# Nanobody design against an alpha-D-phosphohexomutase C-terminal domain

The target is the alpha-D-phosphohexomutase C-terminal domain-containing protein from Pseudomonas syringae.

Target sequence: MTDVTKFSIIEALEKDAQWGDAKLTTIDGVRVDYPKGWGLVRASNTTPVLVLRFEAETQAELERIQGVFHAELKKVAPDLDLPF

Starting nanobody (VHH), numbered sequentially along the chain: DVQLVESGGGLVQPGGSLRLSCAASGRTSSIAVMGWFRQAPGKEREFVVAISSGVAVEDAVSLEGRFTISRDNAKNTVYLQINSLRPEDTAVYYCASSDRRNRGNYYDAKYYDYWGQGTLVTVSS

Predicted structure:
């Protein structure tokens, strides 16, 4: 992944991703808050790396949020290798 | 087979920083995911962060952005920068790798097939 590619992925998510019933914060990447959990994707400033964080009240909700991020990231970057 | 060697642990005061390294050797082209785990005295090993070729997932609850992962692909080395260290961060830090490229249980130690011997981080109280 290049520095240009990581920022273009964030921009595409901000414009095109469908997060459902969620509150978005786009100051540094995309933070998506659901009633019982949240996810974040941002571009690292020092490396060509996207950084994700997830938290949820239950394992099932955690996996659901990860699935949404997986699907939306694959839509904008089909070749992206995700650890989740 | 893959060999993993951690380094960079030591004794540090609260609020300080450390940079841990994990150098991979052997069949490094087969590595799909590398991860960092830690084990505090008397506790079970817990997930810290995992990275694929360009995407990292961090444990958000316990780390609150104090840990930054990076990698040097030419050296097959990942780094873990730990900032604002707290006594609760005292643990042996382990590097691990998995050859599996499918969506998996990256937070689960059983997902990883190769492990380093660990590097001790001690934060004085």
């Amino acid at each position: 992944m290049t520095d240009v590619t990581k920022f273009s992925i964030i921009e595409a998510l901000e414009k095109d991703a469908q997060w459902g019933d969620a509150k978005l914060t786009t100051i540094d990447g995309v933070r998506v808050d659901y009633p019982k959990g949240w996810g974040l994707v941002r571009a690292s400033n020092t490396t060509p790396v996207l950084v994700l964080r997830f938290e949820a009240e239950t394992q099932a909700e955690l996996e659901r949020i990860q699935g949404v991020f997986h699907a939306e990231l694959k839509k904008v970057a089909p070749d992206l290798d995700l650890p989740f | 087979d893959v060999q993993l060697v951690e380094s960079g642990g030591g004794l540090v005061q609260p609020g300080g920083s450390l940079r841990l390294s994990c150098a991979a050797s052997g069949r490094t082209s087969s590595i799909a995911v590398m991860g960092w785990f830690r084990q505090a005295p008397g506790k079970e090993r817990e997930f810290v962060v995992a990275i694929s070729s360009g995407v990292a997932v961090e444990d958000a609850v316990s780390l609150e952005g104090r840990f930054t992962i990076s990698r040097d692909n030419a050296k097959n080395t990942v780094y873990l920068q730990i900032n604002s260290l707290r006594p609760e961060d005292t643990a042996v830090y382990y590097c691990a790798s998995s050859d599996r490229r499918n969506r998996g249980n990256y937070y689960d130690a059983k997902y990883y097939d190769y492990w380093g011997q660990g590097t001790l981080v001690t934060v004085s109280s």

All structures and effects on binding described here are computed predictions, and none has been measured in the lab.

## The CDR2 strand and the CDR3 loop

The first step is R103W in the binder's CDR3, where the arginine rests against target H70 and F84. The variant is predicted to bind worse than the starting design, which remains the running best. Tryptophan reaches the same residues, so the contacts do not explain the loss, though arginine's charge or flexibility may matter.

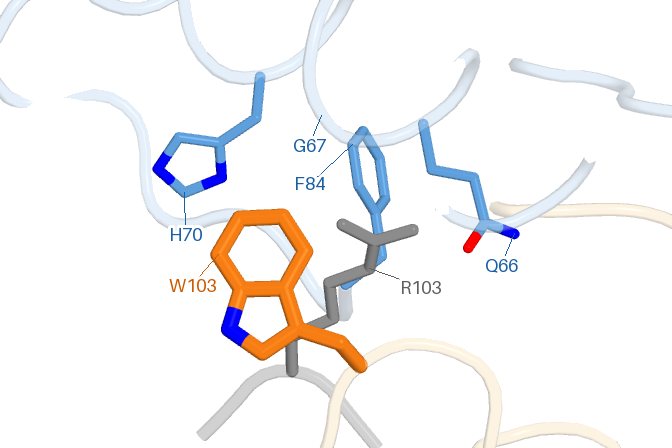
R103W beside target Q66, G67, H70 and F84, with the old binder laid onto the new pose, the old side chain gray, the new one orange and target residues blue. In every panel, a dashed line is a polar contact in that particular model; the discussion ignores those that don't recur across predictions.

E58D shortens a CDR2 glutamate that touches target V51, makes a backbone hydrogen bond with L52 and forms a salt bridge with R53. Predicted binding is about the same, and the edit is not kept. Aspartate preserves the bond and the bridge while leaning on R53 instead of V51. Binder V57 gains target L52, and binder A60 leaves target W38. Either acid seems able to pair with R53.

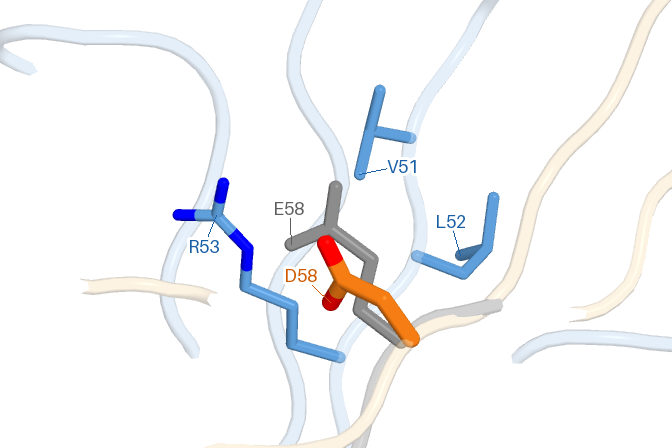
E58D with target V51, L52 and R53.

S52Y replaces a CDR2 serine that hydrogen-bonds to the backbone of target D81 and nestles against D81 and P83. This design is predicted to bind far worse and is dropped. It cannot be placed reliably on the target, so its contacts are unknown. The ring is probably too large for the space the serine occupies.

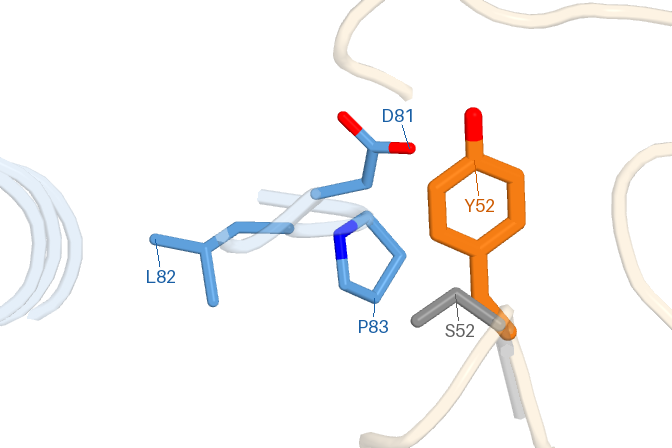
S52Y near target D81, L82 and P83.

V57I enlarges a CDR2 valine that sits against the hydrophobic target residues F54, P83 and F84. The result is predicted to bind more weakly, so valine stays. Isoleucine keeps P83 and F84 but loses F54. Binder V55, A60 and S70 also lose target L82, W38 and T47 respectively, while binder Y107 settles against target Q59. The larger branched side chain may nudge the strand out of position.

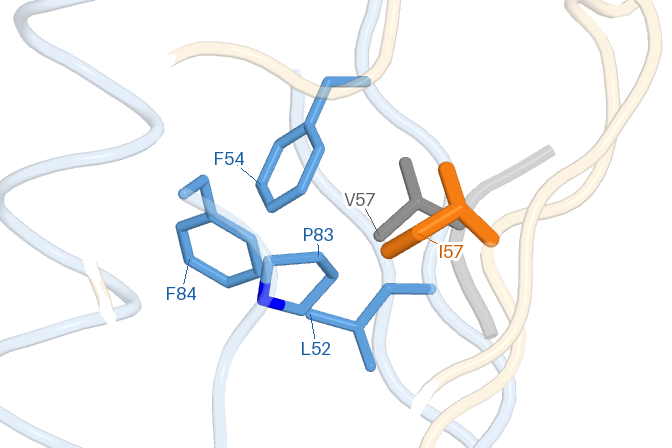
V57I among target L52, F54, P83 and F84.

In CDR3, Y107V removes a tyrosine that hydrogen-bonds to Q59 on a target helix. The nanobody is predicted to bind worse, and the edit is discarded. Valine makes no lasting contact with the target, presumably because it is short and has no polar group to offer Q59.

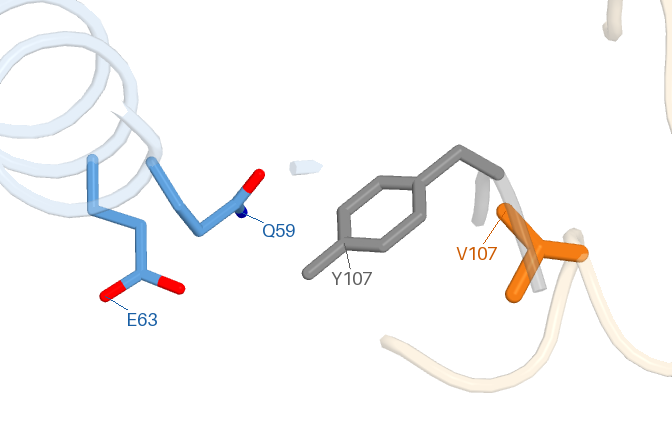
Y107V with target Q59 and E63.

V57F puts an aromatic ring in place of the binder valine that touches target F54, P83 and F84. It is predicted to bind about as well as the running best and is not adopted. The ring trades F54 for target L52. Binder E58 gains a salt bridge to target R42 and binder N102 a backbone bond to target P83, but binder S52 loses its hold on target D81. Gains and losses appear to cancel, so size alone does not decide what fits here.

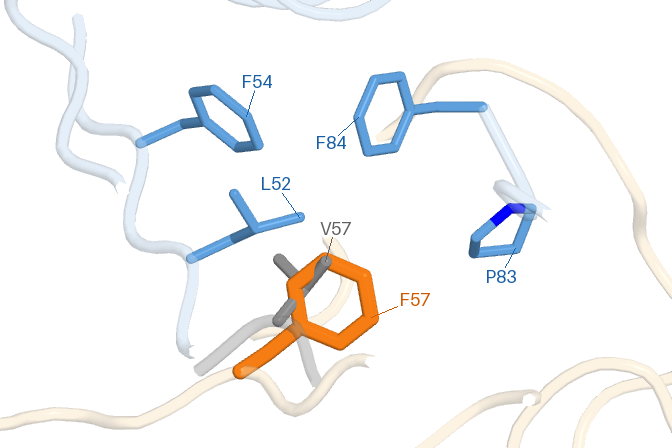
V57F among target L52, F54, P83 and F84.

Y107L swaps the binder tyrosine bonded to target Q59 for leucine. Weaker binding is predicted, leaving the starting design as the running best. Leucine only grazes target L62 and Q66. As with valine, a purely hydrophobic side chain seems unable to make up for the missing hydrogen bond.

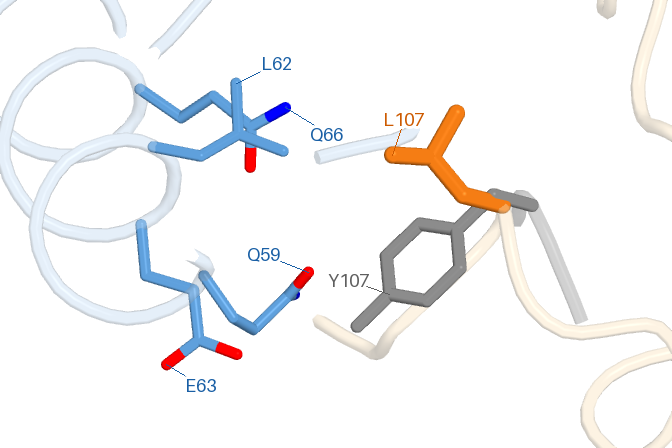
Y107L beside target Q59, L62, E63 and Q66.

## Around target V49 and L50, and along the helix

G54S adds a side chain to a CDR2 glycine whose backbone hydrogen-bonds to that of target L50. This variant is predicted to bind more tightly and becomes the running best. Serine retains the backbone bond and also touches target M1. The likely benefit is extra contact that leaves the strand pairing intact.

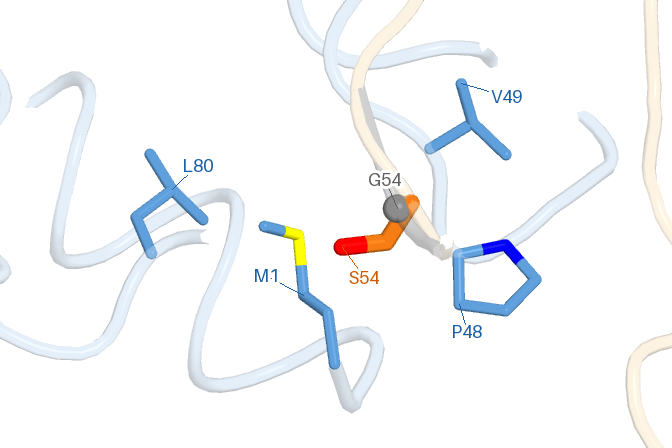
G54S with target M1, P48, V49 and L80.

With S54 in place, R103Y replaces the CDR3 arginine, which in this design lies against target F84. The edited nanobody is predicted to bind worse, so arginine is retained. Tyrosine only brushes F84. Together with the tryptophan result, this suggests that a rigid ring is a poor substitute for a flexible, charged chain here.

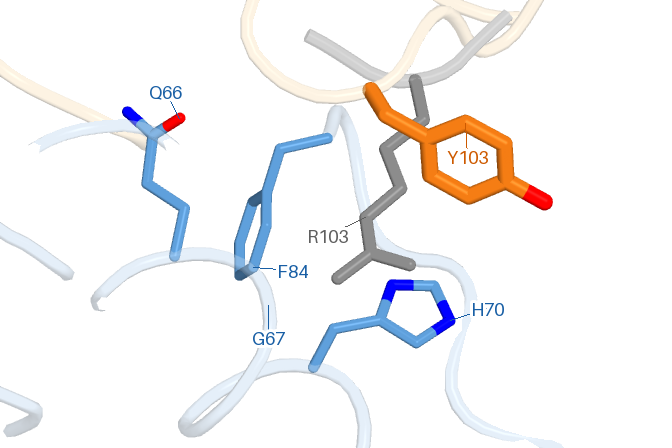
R103Y beside target Q66, G67, H70 and F84.

G104Y changes the neighboring binder glycine, which has only a faint contact with target F84. Predicted binding is essentially unchanged, and glycine stays. The tyrosine lies along E63, Q66 and G67 of the target helix, and binder S53 gains a backbone hydrogen bond to target D81. The added surface may be offset by the loss of glycine's conformational freedom.

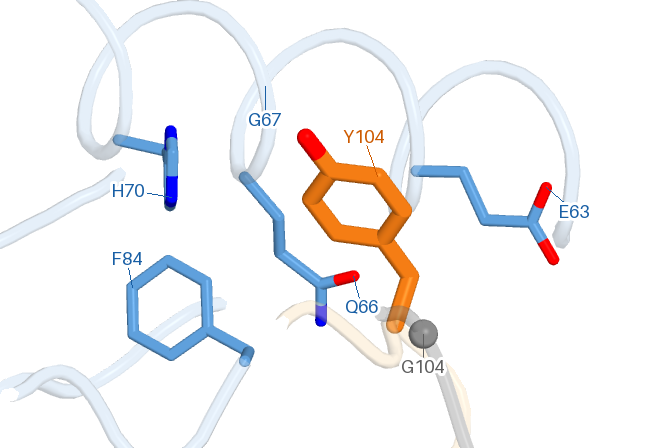
G104Y with target E63, Q66, G67, H70 and F84.

I51F alters a CDR2 isoleucine that leans on target V49. The variant is predicted to bind more weakly and is set aside. Phenylalanine still meets V49, and binder V57 gains target L52, so the contacts offer no clear explanation. The ring may fit less comfortably within the nanobody itself.

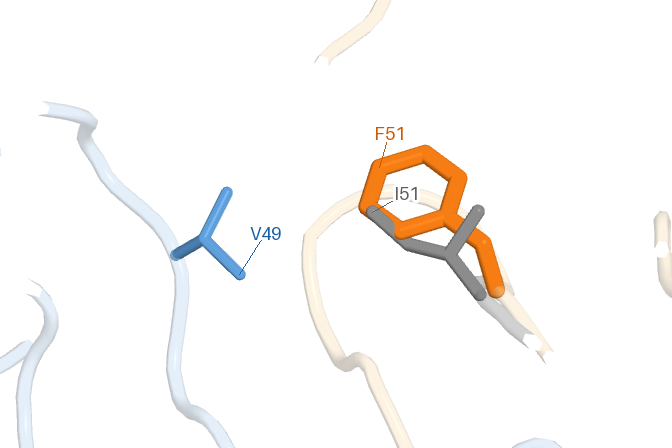
I51F next to target V49.

Y107W exchanges the binder tyrosine, which now both touches and hydrogen-bonds to target Q59, for a larger aromatic. This design is predicted to bind worse than the running best and is dropped. Tryptophan merely skims target Q59, L62 and Q66, and binder S52 loses target P83. Valine, leucine and tryptophan all forfeit the hydrogen bond, which points to tyrosine's reach and hydroxyl as the useful features.

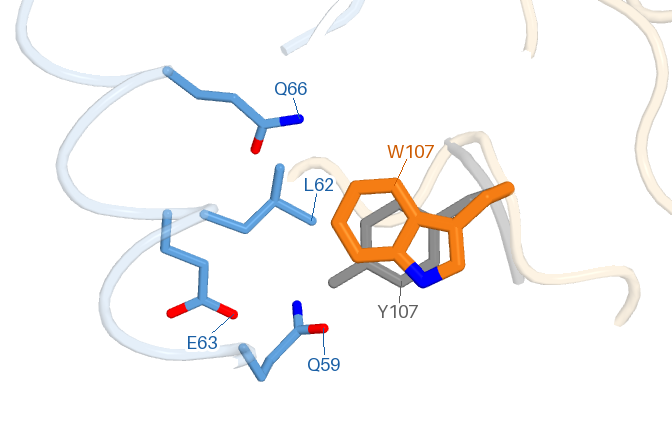
Y107W beside target Q59, L62, E63 and Q66.

R103T puts a short polar residue in place of the binder arginine resting on target F84. The prediction is again weaker binding, and the edit is not kept. Threonine has no stable contact with the target. Since large aromatics also lose ground here, the position probably benefits from arginine's combination of length, flexibility and charge.

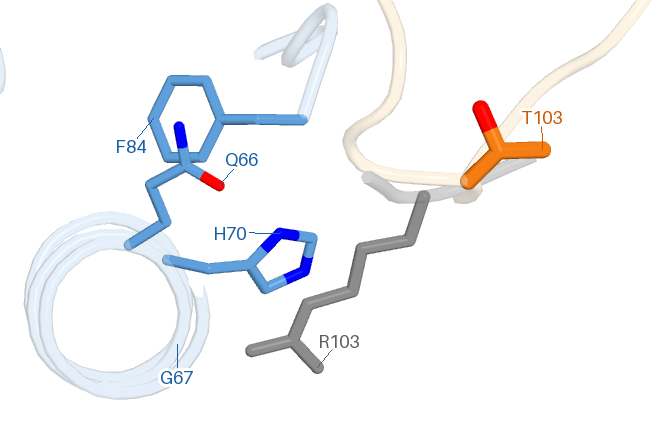
R103T with target Q66, G67, H70 and F84.

## The target's C-terminal tail and the loops around it

V55T introduces a hydroxyl at a CDR2 valine tucked against target L80, L82 and P83. The nanobody is predicted to bind far more weakly, so valine stays. Threonine keeps L82, touches target L52 and hydrogen-bonds to the backbone of target D81, but gives up L80 and P83. Binder S52 also loses target P83, while binder S54 bonds to D81 and binder Y106 reaches P83. Because threonine and valine are so alike in shape, the likely cost is placing a polar group in a hydrophobic patch.

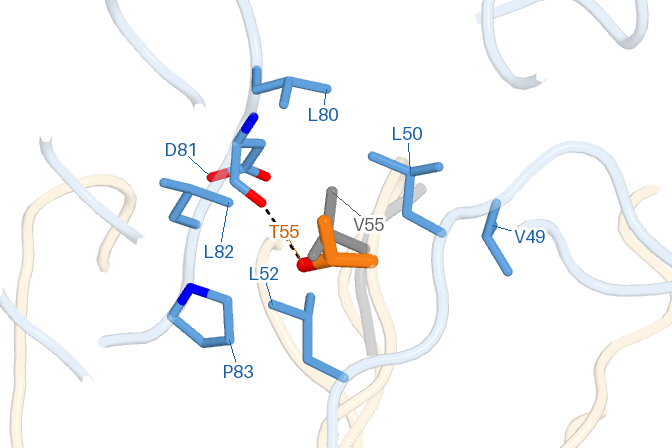
V55T among target V49, L50, L52, L80, D81, L82 and P83.

D108N removes the charge from a CDR3 aspartate that has no persistent contact with the target. The design is predicted to bind better, and N108 joins S54 in the running best. Asparagine does not engage the target either. Elsewhere, binder S53 gains a backbone hydrogen bond to target D81, binder R101 meets target F84, and binder R103 meets target Q66. The effect looks indirect, perhaps through a change in how the loop and its arginines sit.

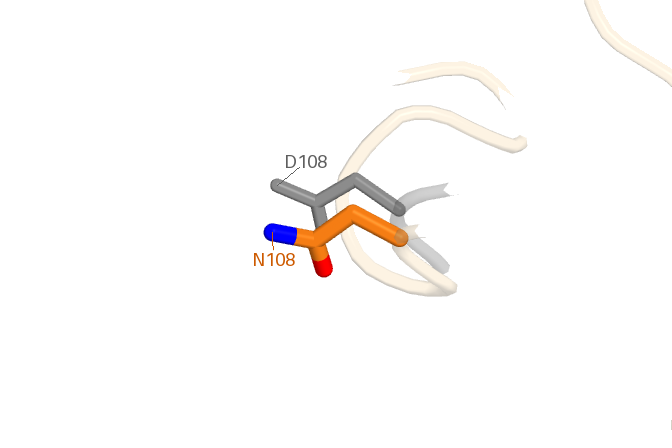
D108N, with no target residue close enough to be drawn.

S52G strips the side chain from the binder serine that touches target D81 and P83 and bonds to the D81 backbone. Far worse binding is predicted, and serine is retained. Glycine makes only glancing contact with P83. Binder S53 loses its bond to D81, and binder R101 and R103 lose target F84 and G67 respectively. With tyrosine also faring badly, this site seems to need a small side chain that can hydrogen-bond.

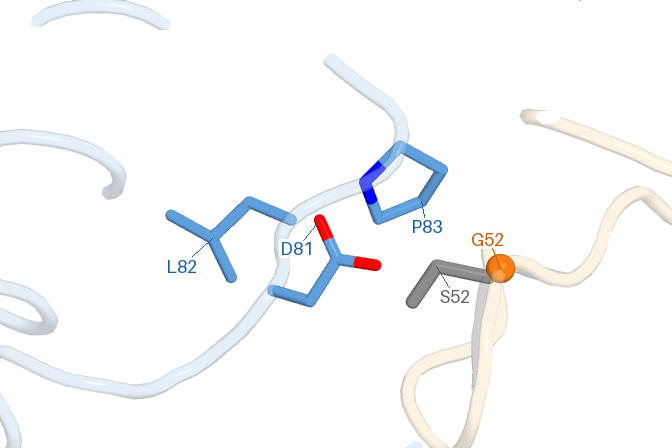
S52G near target D81, L82 and P83.

Y106L replaces a CDR3 tyrosine that hydrogen-bonds to target Q66 and lies against Q66 and F84. The variant is predicted to bind more tightly and becomes the running best. Leucine settles on target P83, which binder V57 no longer touches. Binder N102 gains a backbone bond with P83, and binder N105 and Y107 hydrogen-bond to target Q59 and Q66 respectively. The smaller side chain plausibly lets the loop reseat, with its neighbors taking over the polar contacts.

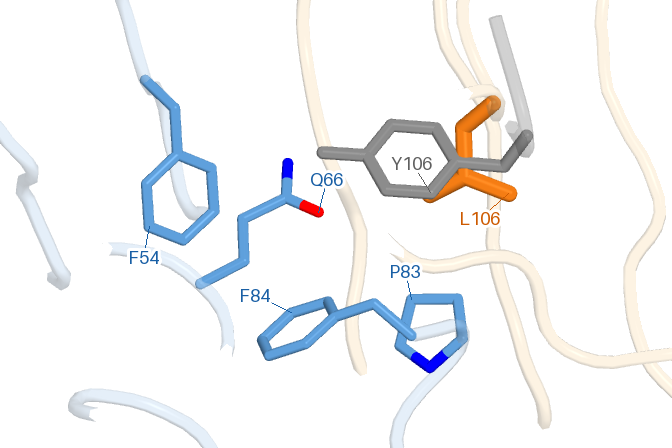
Y106L with target F54, Q66, P83 and F84.

## The whole interface

The best design overall carries G54S, D108N and Y106L. It is predicted to bind far better than the starting nanobody, and its interface is modelled with confidence.

Final design: DVQLVESGGGLVQPGGSLRLSCAASGRTSSIAVMGWFRQAPGKEREFVVAISSSVAVEDAVSLEGRFTISRDNAKNTVYLQINSLRPEDTAVYYCASSDRRNRGNLYNAKYYDYWGQGTLVTVSS

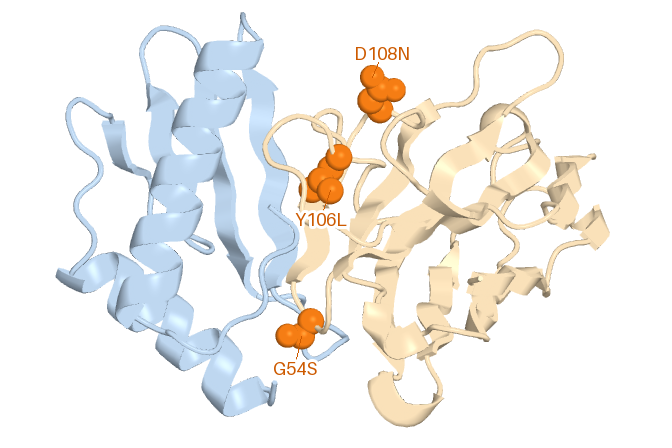
The whole final complex, with the target pale blue, the binder pale orange and the side chains changed by G54S, Y106L and D108N as orange spheres.

The predictions favor a binder that pairs backbone to backbone with the target strand at L50 and L52 while gripping the tail from L80 to F84. In CDR2, binder S54, A56 and E58 supply the pairing, with serine preferred to glycine at 54 and either acid at 58 able to meet target R53. Beside the tail, the favored binder residues are a small hydrogen-bonding serine at 52, a nonpolar valine at 55, and valine or phenylalanine at 57.

In CDR3, binder R101 forms a salt bridge with target D81, although no step tests it. The predictions favor arginine at 103 along the target helix, leucine at 106 against target P83, tyrosine at 107 within reach of a helix glutamine, and neutral asparagine over aspartate at 108.

They weigh most heavily against a bulky or missing side chain at binder position 52 and a polar one at 55. They also disfavor phenylalanine at 51, isoleucine at 57, and every replacement tried for R103 and Y107.